# Fitting a minibinder to a strand of ribokinase

How can a small protein satisfy a surface that is polar and greasy at once? That was the problem at this site on ribokinase from Enterobacteriaceae, where a strand offered backbone hydrogen bonds amid hydrophobic side chains, with arginines nearby.

Our target sequence: MTISADLLSPQRPIVVIGAAFGDIILHLDALPQSGSDVSARDGGRQIGGCAFNVARALSRLELFPINAIPVGNGDWGQAVAQKMALENLPVLLRHPTHDNGWCLALVEASKERTFITIEGCDSTGLMNY

Our starting minibinder, 63 residues long: MDFIIIKVKELGPKEGVLYIIYWDEEKKKKYVEIIRFDIETNKILSASTKPITKDEKLDYILN

The two are predicted to dock like this:
């Protein structure tokens, strides 16, 4: 199922609503046992979120969406804002007190992924993710 | 209204939902297209379109 080309014309402004959040990626041989002390390989940090990916895609198609994804008040928010600037997505919503959420992604040798999530500015008082 | 509203939610680590809300001028109705998708592959899992007959339903979707 695809969105009609008429819906995505430059004559119809688009608002994107959702979240952007941080991803911290760790590579492990296996998940640690409770109480253990293991080493991981740093998989890096990135800015994710399906809403951000949609907004970025629309900007790259020169549809220039109104970016209603909140930017947090902290280090993750600074990283989100920098990514948005690189993608020509103006920051419109800044949370006055809370940072963006983030996710710790544990990637095992089997390629199985386990996620630990810290909710952020887009989820305060709401049950969204 | 003339705006298209796209709300994207992650329902879990592997599944997302996309809500596309628009006004159809010819039919004089608001519609929502609801698309569930696999986050890793971007495959569409389901898609449907239905009219929105009350602002209460829109408020529920957007919140």

All the structures and outcomes here were computed, and none was measured. Each design added mutations to the binder and was compared with its parent, the best design so far. Only improvements were carried forward.

## The binder's first strand and its neighbours

We began with I6N+E40R, and this variant was predicted to bind far less strongly than the start. Binder Ile6 had rested against target Ile14 and formed backbone hydrogen bonds with Val15 and Ile17. Asn6 kept none of this, and the binder adopted a different pose, with its new Arg40 against target Phe115. A polar amide plausibly suited this greasy strand poorly, although the two mutations were not separated.

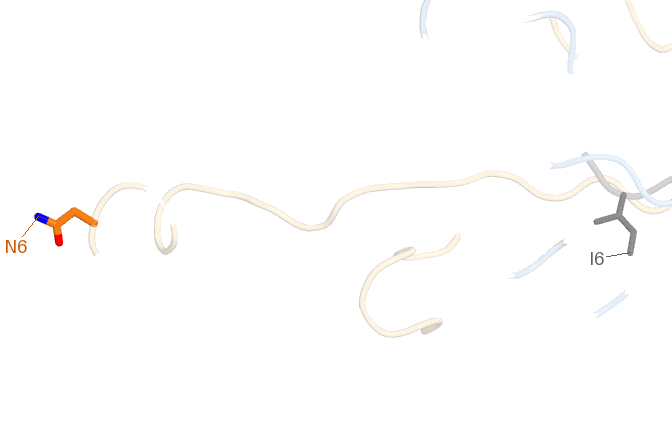
I6N with the old binder laid onto the new pose, the old side chain gray and the new orange; target residues, blue elsewhere, are too distant to draw. Here and below, any dashes link polar atoms that lie close in one sampled model; the text goes by what most predictions agree on, which may be fewer bonds.

Under E10S+N63Q, predicted binding was worse. Binder Glu10 had lain against target Phe21 and Cys50 and hydrogen-bonded to the Cys50 backbone. Serine lost those contacts, probably for lack of reach, while binder position 63 had no lasting contact either way.

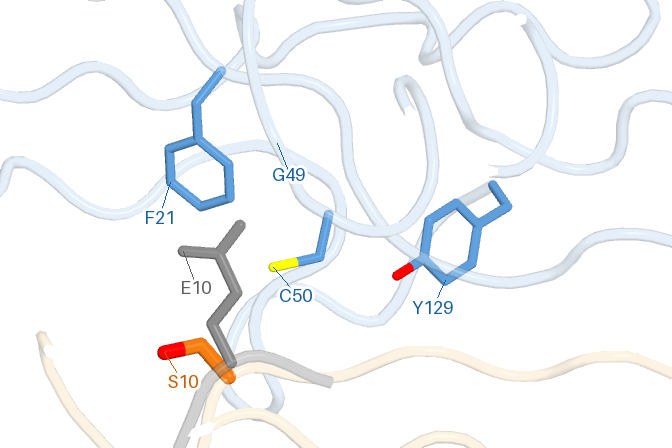
E10S beside target Phe21, Gly49 and Cys50.

K7Q+A47L+L62A left the computed affinity about the same. Binder Gln7 leaned on target Ile17 as lysine had, suggesting that the carbon stem mattered more than the charge. Binder position 47 let go of target Met1, and position 62 lost a faint touch on target Ile17, at no evident net cost.

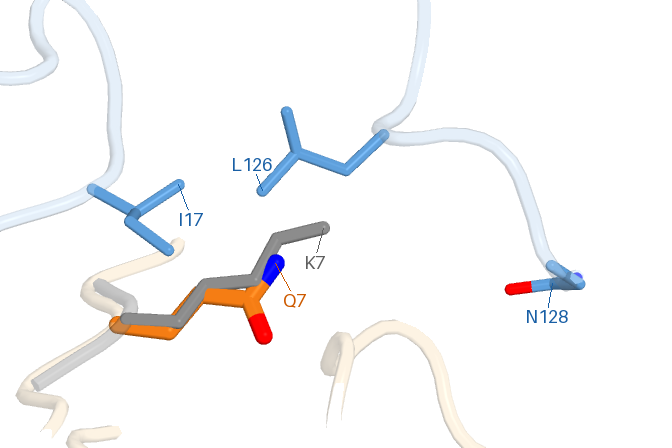
K7Q with target Ile17, Leu126 and Asn128.

The I5K+N63M variant was expected to bind less strongly. Binder Ile5 had covered target Ile17, whereas Lys5 only grazed target Val15, and binder Met63 stayed out of contact. A salt bridge appeared between binder Glu40 and target Arg113, but apparently could not repay the lost hydrophobic contact.

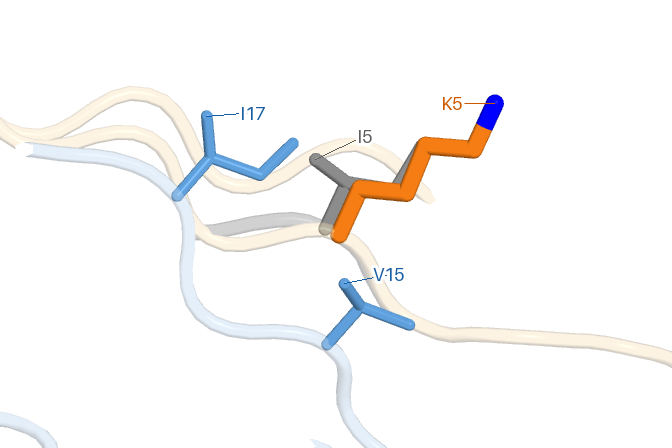
I5K near target Val15 and Ile17.

With D2V+V8K, modelled binding was far worse, and the binder could not be placed reliably. Binder Val8 had paired with the backbone of target Ile17 and nestled against the target helix at Cys50, Ala51 and Val54. Binder Asp2 had merely brushed target Arg12 and Pro13. Burying a lysine charge was the likelier problem, though the uncertain structure could not confirm it.

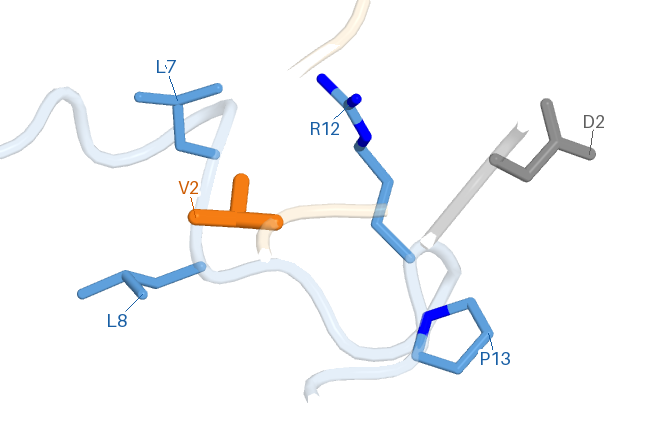
D2V laid onto the earlier design's pose, with target Leu7, Leu8, Arg12 and Pro13.

## Around the binder's amino terminus

Introducing F3P+K14Y improved the predicted affinity, and both mutations were carried forward. Binder Phe3 had contacted target Pro13, Val15 and Ile66, of which proline kept only Pro13. Binder position 14 traded a light touch on target Glu112 for light touches on Arg113 and Phe115. Elsewhere, binder Asp2 gained a backbone hydrogen bond to target Arg12, and binder Glu40 a salt bridge to target Arg113. Proline may have steadied the terminus, or tyrosine suited its neighbours better; neither could be credited alone.

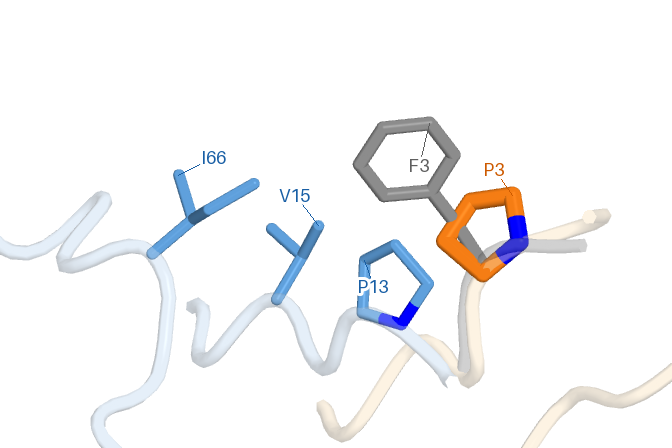
F3P beside target Pro13, Val15 and Ile66.

The M1W+G12V variant seemed, in the model, to bind far less strongly than the best design so far. Binder Trp1 kept methionine's contact with target Arg12 and added Gln11, while binder Tyr14 settled against target Phe115. Binder position 12 had no lasting contact before or after. These contacts did not explain the loss.

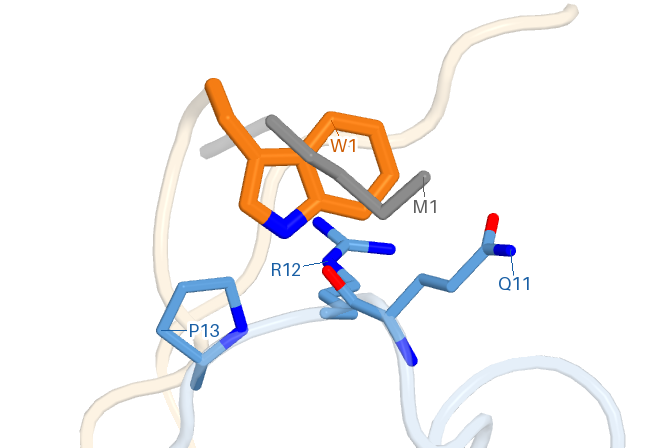
M1W with target Gln11, Arg12 and Pro13.

Under I4K+L11F, computed binding was much worse. Binder Ile4 had sat among target Leu7, Arg12 and Ile14, with backbone hydrogen bonds to Pro13 and Val15. Lys4 retained only the Ile14 contact and the Pro13 bond. The pose shifted, and binder Trp23 lost its backbone bond to target Arg12. Binder position 11 stayed off the target, so suspicion fell on placing a positive charge in a greasy patch beside an arginine.

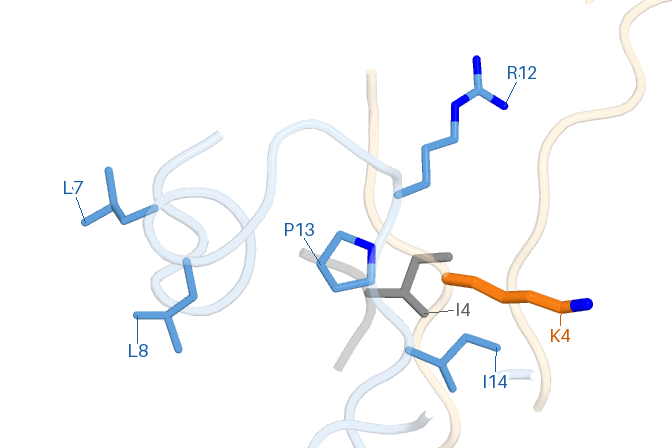
I4K among target Leu7, Arg12, Pro13 and Ile14.

I4V+L18M+K27L roughly conserved the predicted affinity. Binder Val4 lost target Ile14 but kept Leu7, Arg12 and both backbone bonds, so a smaller branched hydrophobe appeared adequate. Binder position 18 moved from grazing target Val54 to contacting target Met1 and Ile3, and binder Ile44 also met that methionine. Binder position 27 remained uninvolved.

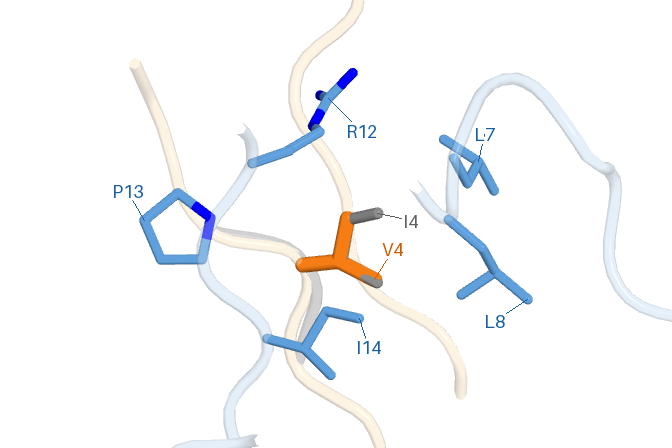
I4V among target Leu7, Arg12, Pro13 and Ile14.

## The paired strands and their flanking loops

The I6N+K7A+P13A variant was predicted to bind far more weakly, and it yielded no trustworthy pose. Binder Ile6, Lys7 and Pro13 had rested on target Ile14, Ile17 and Phe115, respectively. This second large loss involving Asn6 pointed toward that position, without isolating it.

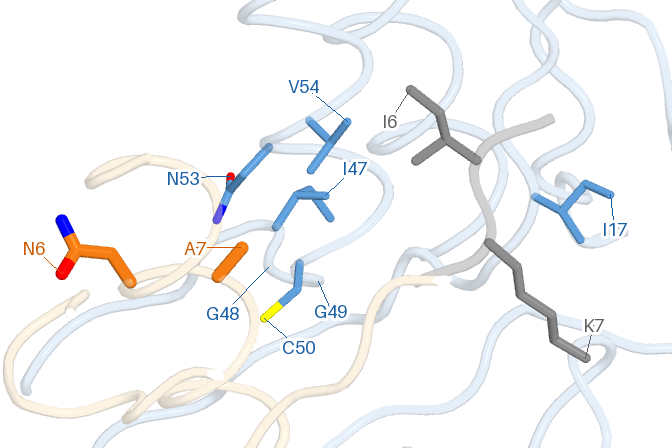
I6N+K7A laid onto the earlier design's pose, near target Ile17, Cys50 and Val54.

With D2N+G12N, modelled binding was essentially unaffected. Binder Asn2 kept the hydrogen bond to target Arg12, as one might expect of a bond made through the backbone. Binder position 12 again had no lasting contact, and evidently did not have to be glycine.

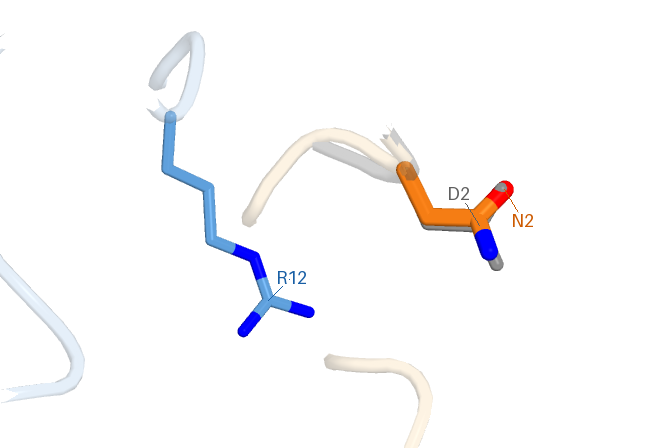
D2N beside target Arg12.

Introducing I5L+L11I+E33D reduced the expected affinity. Binder Leu5 contacted target Val15 instead of Ile17, and binder position 11 remained uninvolved. On the binder's third strand, Glu33 had touched and hydrogen-bonded to target Thr2; the shorter aspartate did neither. Binder Ile20 also lost target Ile3. Even these conservative mutations altered shape and reach, and either change could have mattered.

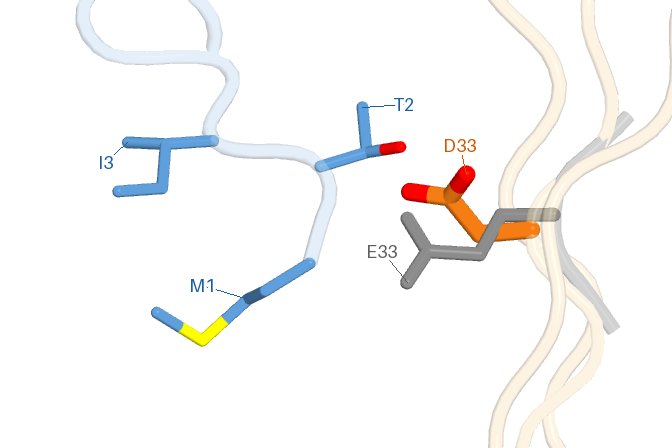
E33D near target Met1, Thr2 and Ile3.

## Around target Cys50

The E10A+E40K variant was computed to bind far less strongly. Binder Ala10 gave up glutamate's contacts with target Phe21 and Cys50, including the hydrogen bond. Meanwhile, binder Lys40 put a positive charge near target Arg113, where there had been a salt bridge. Lost contact and repulsion probably both contributed.

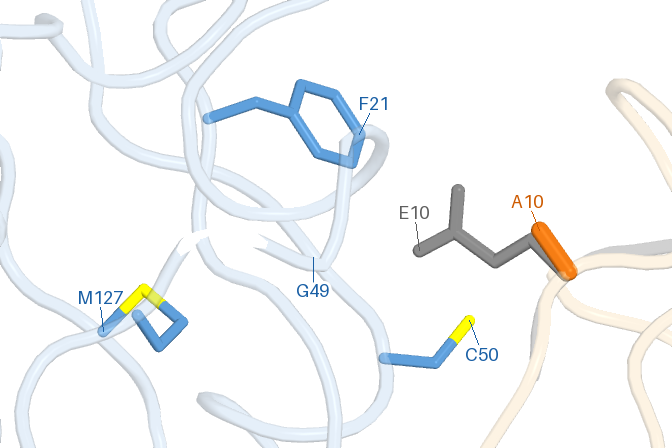
E10A with target Phe21, Gly49 and Cys50.

Under E10D+Y22E+I39E, predicted binding was much worse. Binder Asp10 preserved glutamate's contacts, which directed suspicion elsewhere. Binder position 22 exchanged its contact with target Leu7 for a salt bridge to Arg12, and binder Glu39 brought a charge against target Cys50, where isoleucine had been. Binder Ile4 and Ile20 lost target Leu7 and Ile3, respectively. The lost hydrophobic cover seemingly outweighed closer contacts from binder Tyr14 to target Arg113 and binder Leu18 to target Val54.

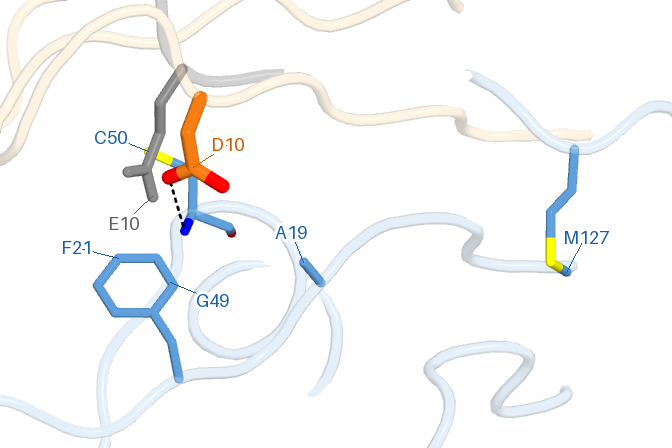
E10D with target Ala19, Phe21, Gly49 and Cys50.

V8M+L11F sharply lowered the modelled affinity. Yet binder Met8 kept the backbone bond to target Ile17 and the contacts with Cys50, Ala51 and Val54, while binder Phe11 made no lasting contact. The contacts gave no explanation. Methionine may have fitted less neatly than valine, but Phe11 had also appeared in an earlier large loss.

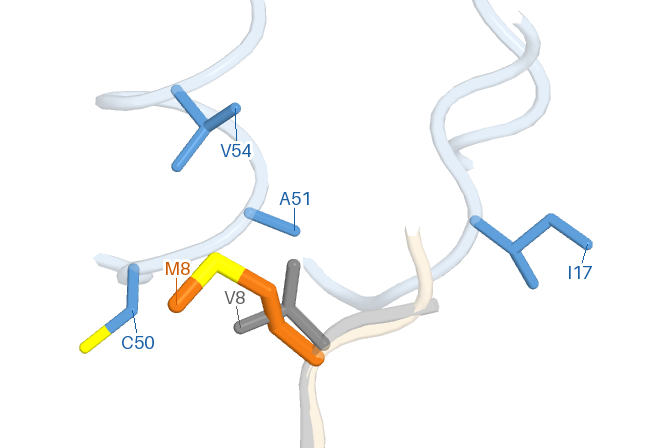
V8M against target Ile17, Cys50, Ala51 and Val54.

## From the rim to the centre

The D2L+L18M+K30L variant was predicted to bind more strongly, and it became the best design so far. Binder Leu2 kept the backbone bond to target Arg12, binder Met18 grazed target Val54 as leucine had, and binder position 30 stayed out of contact. The visible gain was indirect, with binder Tyr14 settling onto target Phe115. That had also happened in a losing design, so the cause remained unclear.

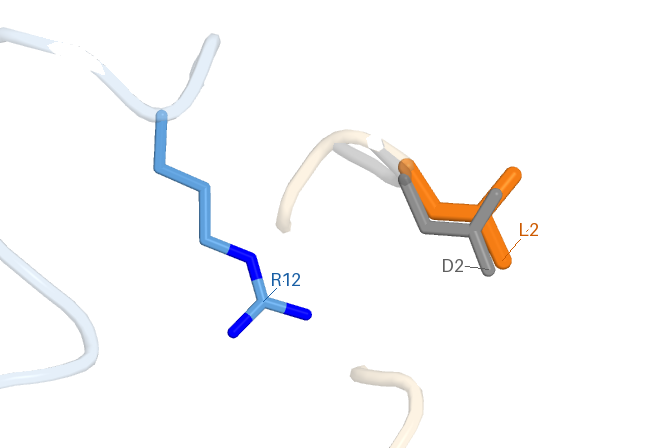
D2L beside target Arg12.

With M1D+I4V+L58M, computed binding hardly changed. Binder Asp1 traded methionine's contact with target Arg12 for light touches on Gln11 and Pro13, and binder Leu2 lost its bond to that arginine. Binder Val4 let go of target Leu7 but kept Arg12 and the strand pairing, which again seemed sufficient. Binder position 58 remained off the interface.

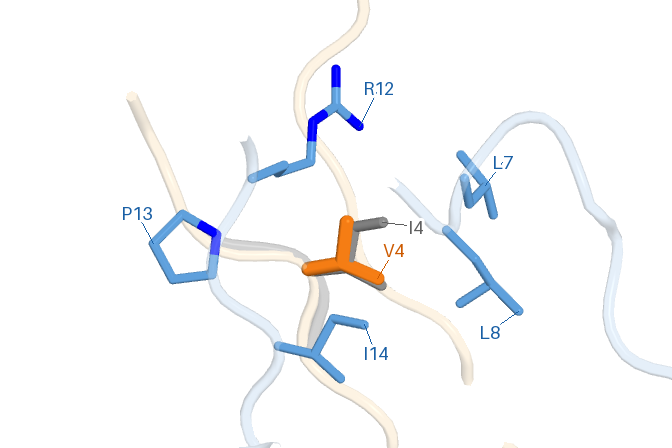
I4V with target Leu7, Arg12, Pro13 and Ile14.

Introducing P13K+A47Q+T49V gave about the same predicted affinity. Binder Lys13 stayed against target Phe115 and added a hydrogen bond to Thr117. Binder Gln47 now brushed target Thr2, while binder position 49 stayed clear. The new bond brought no net benefit, perhaps because water competes well for such partners.

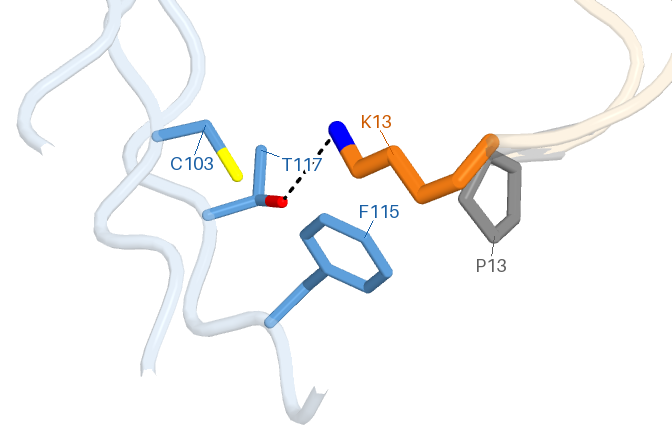
P13K near target Cys103, Phe115 and Thr117.

The I6T+A47I variant was expected to bind less strongly. Binder Thr6 preserved the backbone bonds to target Val15 and Ile17 but lost the contact with Ile14, and binder Ile47 made no lasting contact. Threonine branches as isoleucine does and favours strands, so it plausibly maintained the pairing while offering too little hydrophobic surface.

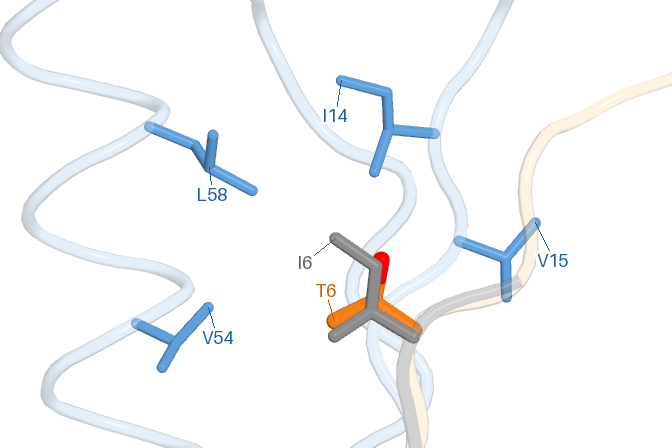
I6T among target Ile14, Val15, Val54 and Leu58.

## The whole interface

The best design overall carried D2L+F3P+K14Y+L18M+K30L, and it was predicted to bind far better than the start.

Its sequence: MLPIIIKVKELGPYEGVMYIIYWDEEKKKLYVEIIRFDIETNKILSASTKPITKDEKLDYILN

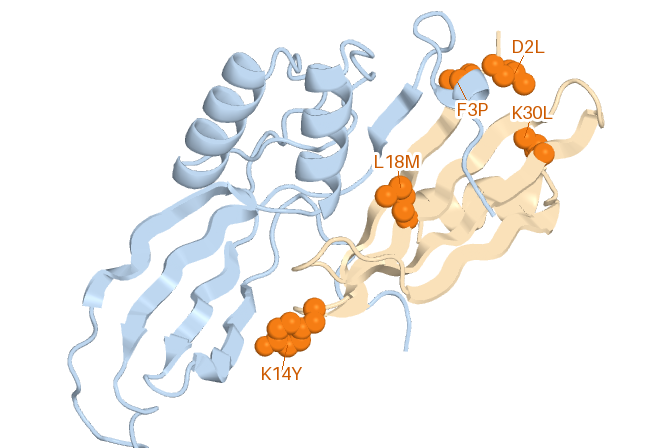
The final complex, with the target pale blue, the binder pale orange and side chains that differ from the start as orange spheres.

So what did this target want? The predictions favoured a binder strand paired with the backbone of target Pro13, Val15 and Ile17 and lined with branched hydrophobes: isoleucine or valine at binder position 4, isoleucine at 5 and 6, and valine at 8. Further along, they favoured binder Glu10 reaching target Phe21 and the Cys50 backbone.

Around that core, the preferred designs kept binder Tyr22 and Ile39 as hydrophobic cover for target Leu7 and Cys50, and an acidic binder Glu40 facing target Arg113. The gains came from grouped mutations outside the central strand, including binder Pro3 and Tyr14, while binder positions 2, 7 and 13 could accept different chemistry.

The predictions argued against lysine at binder positions 4, 5 and 8, polar residues at 6, very short side chains at 10, acids at 22 and 39, and lysine at 40. Designs with leucine at 5 or methionine at 8 also lost ground, so shape appeared to matter too. Since every design combined mutations, each of these preferences remained an inference.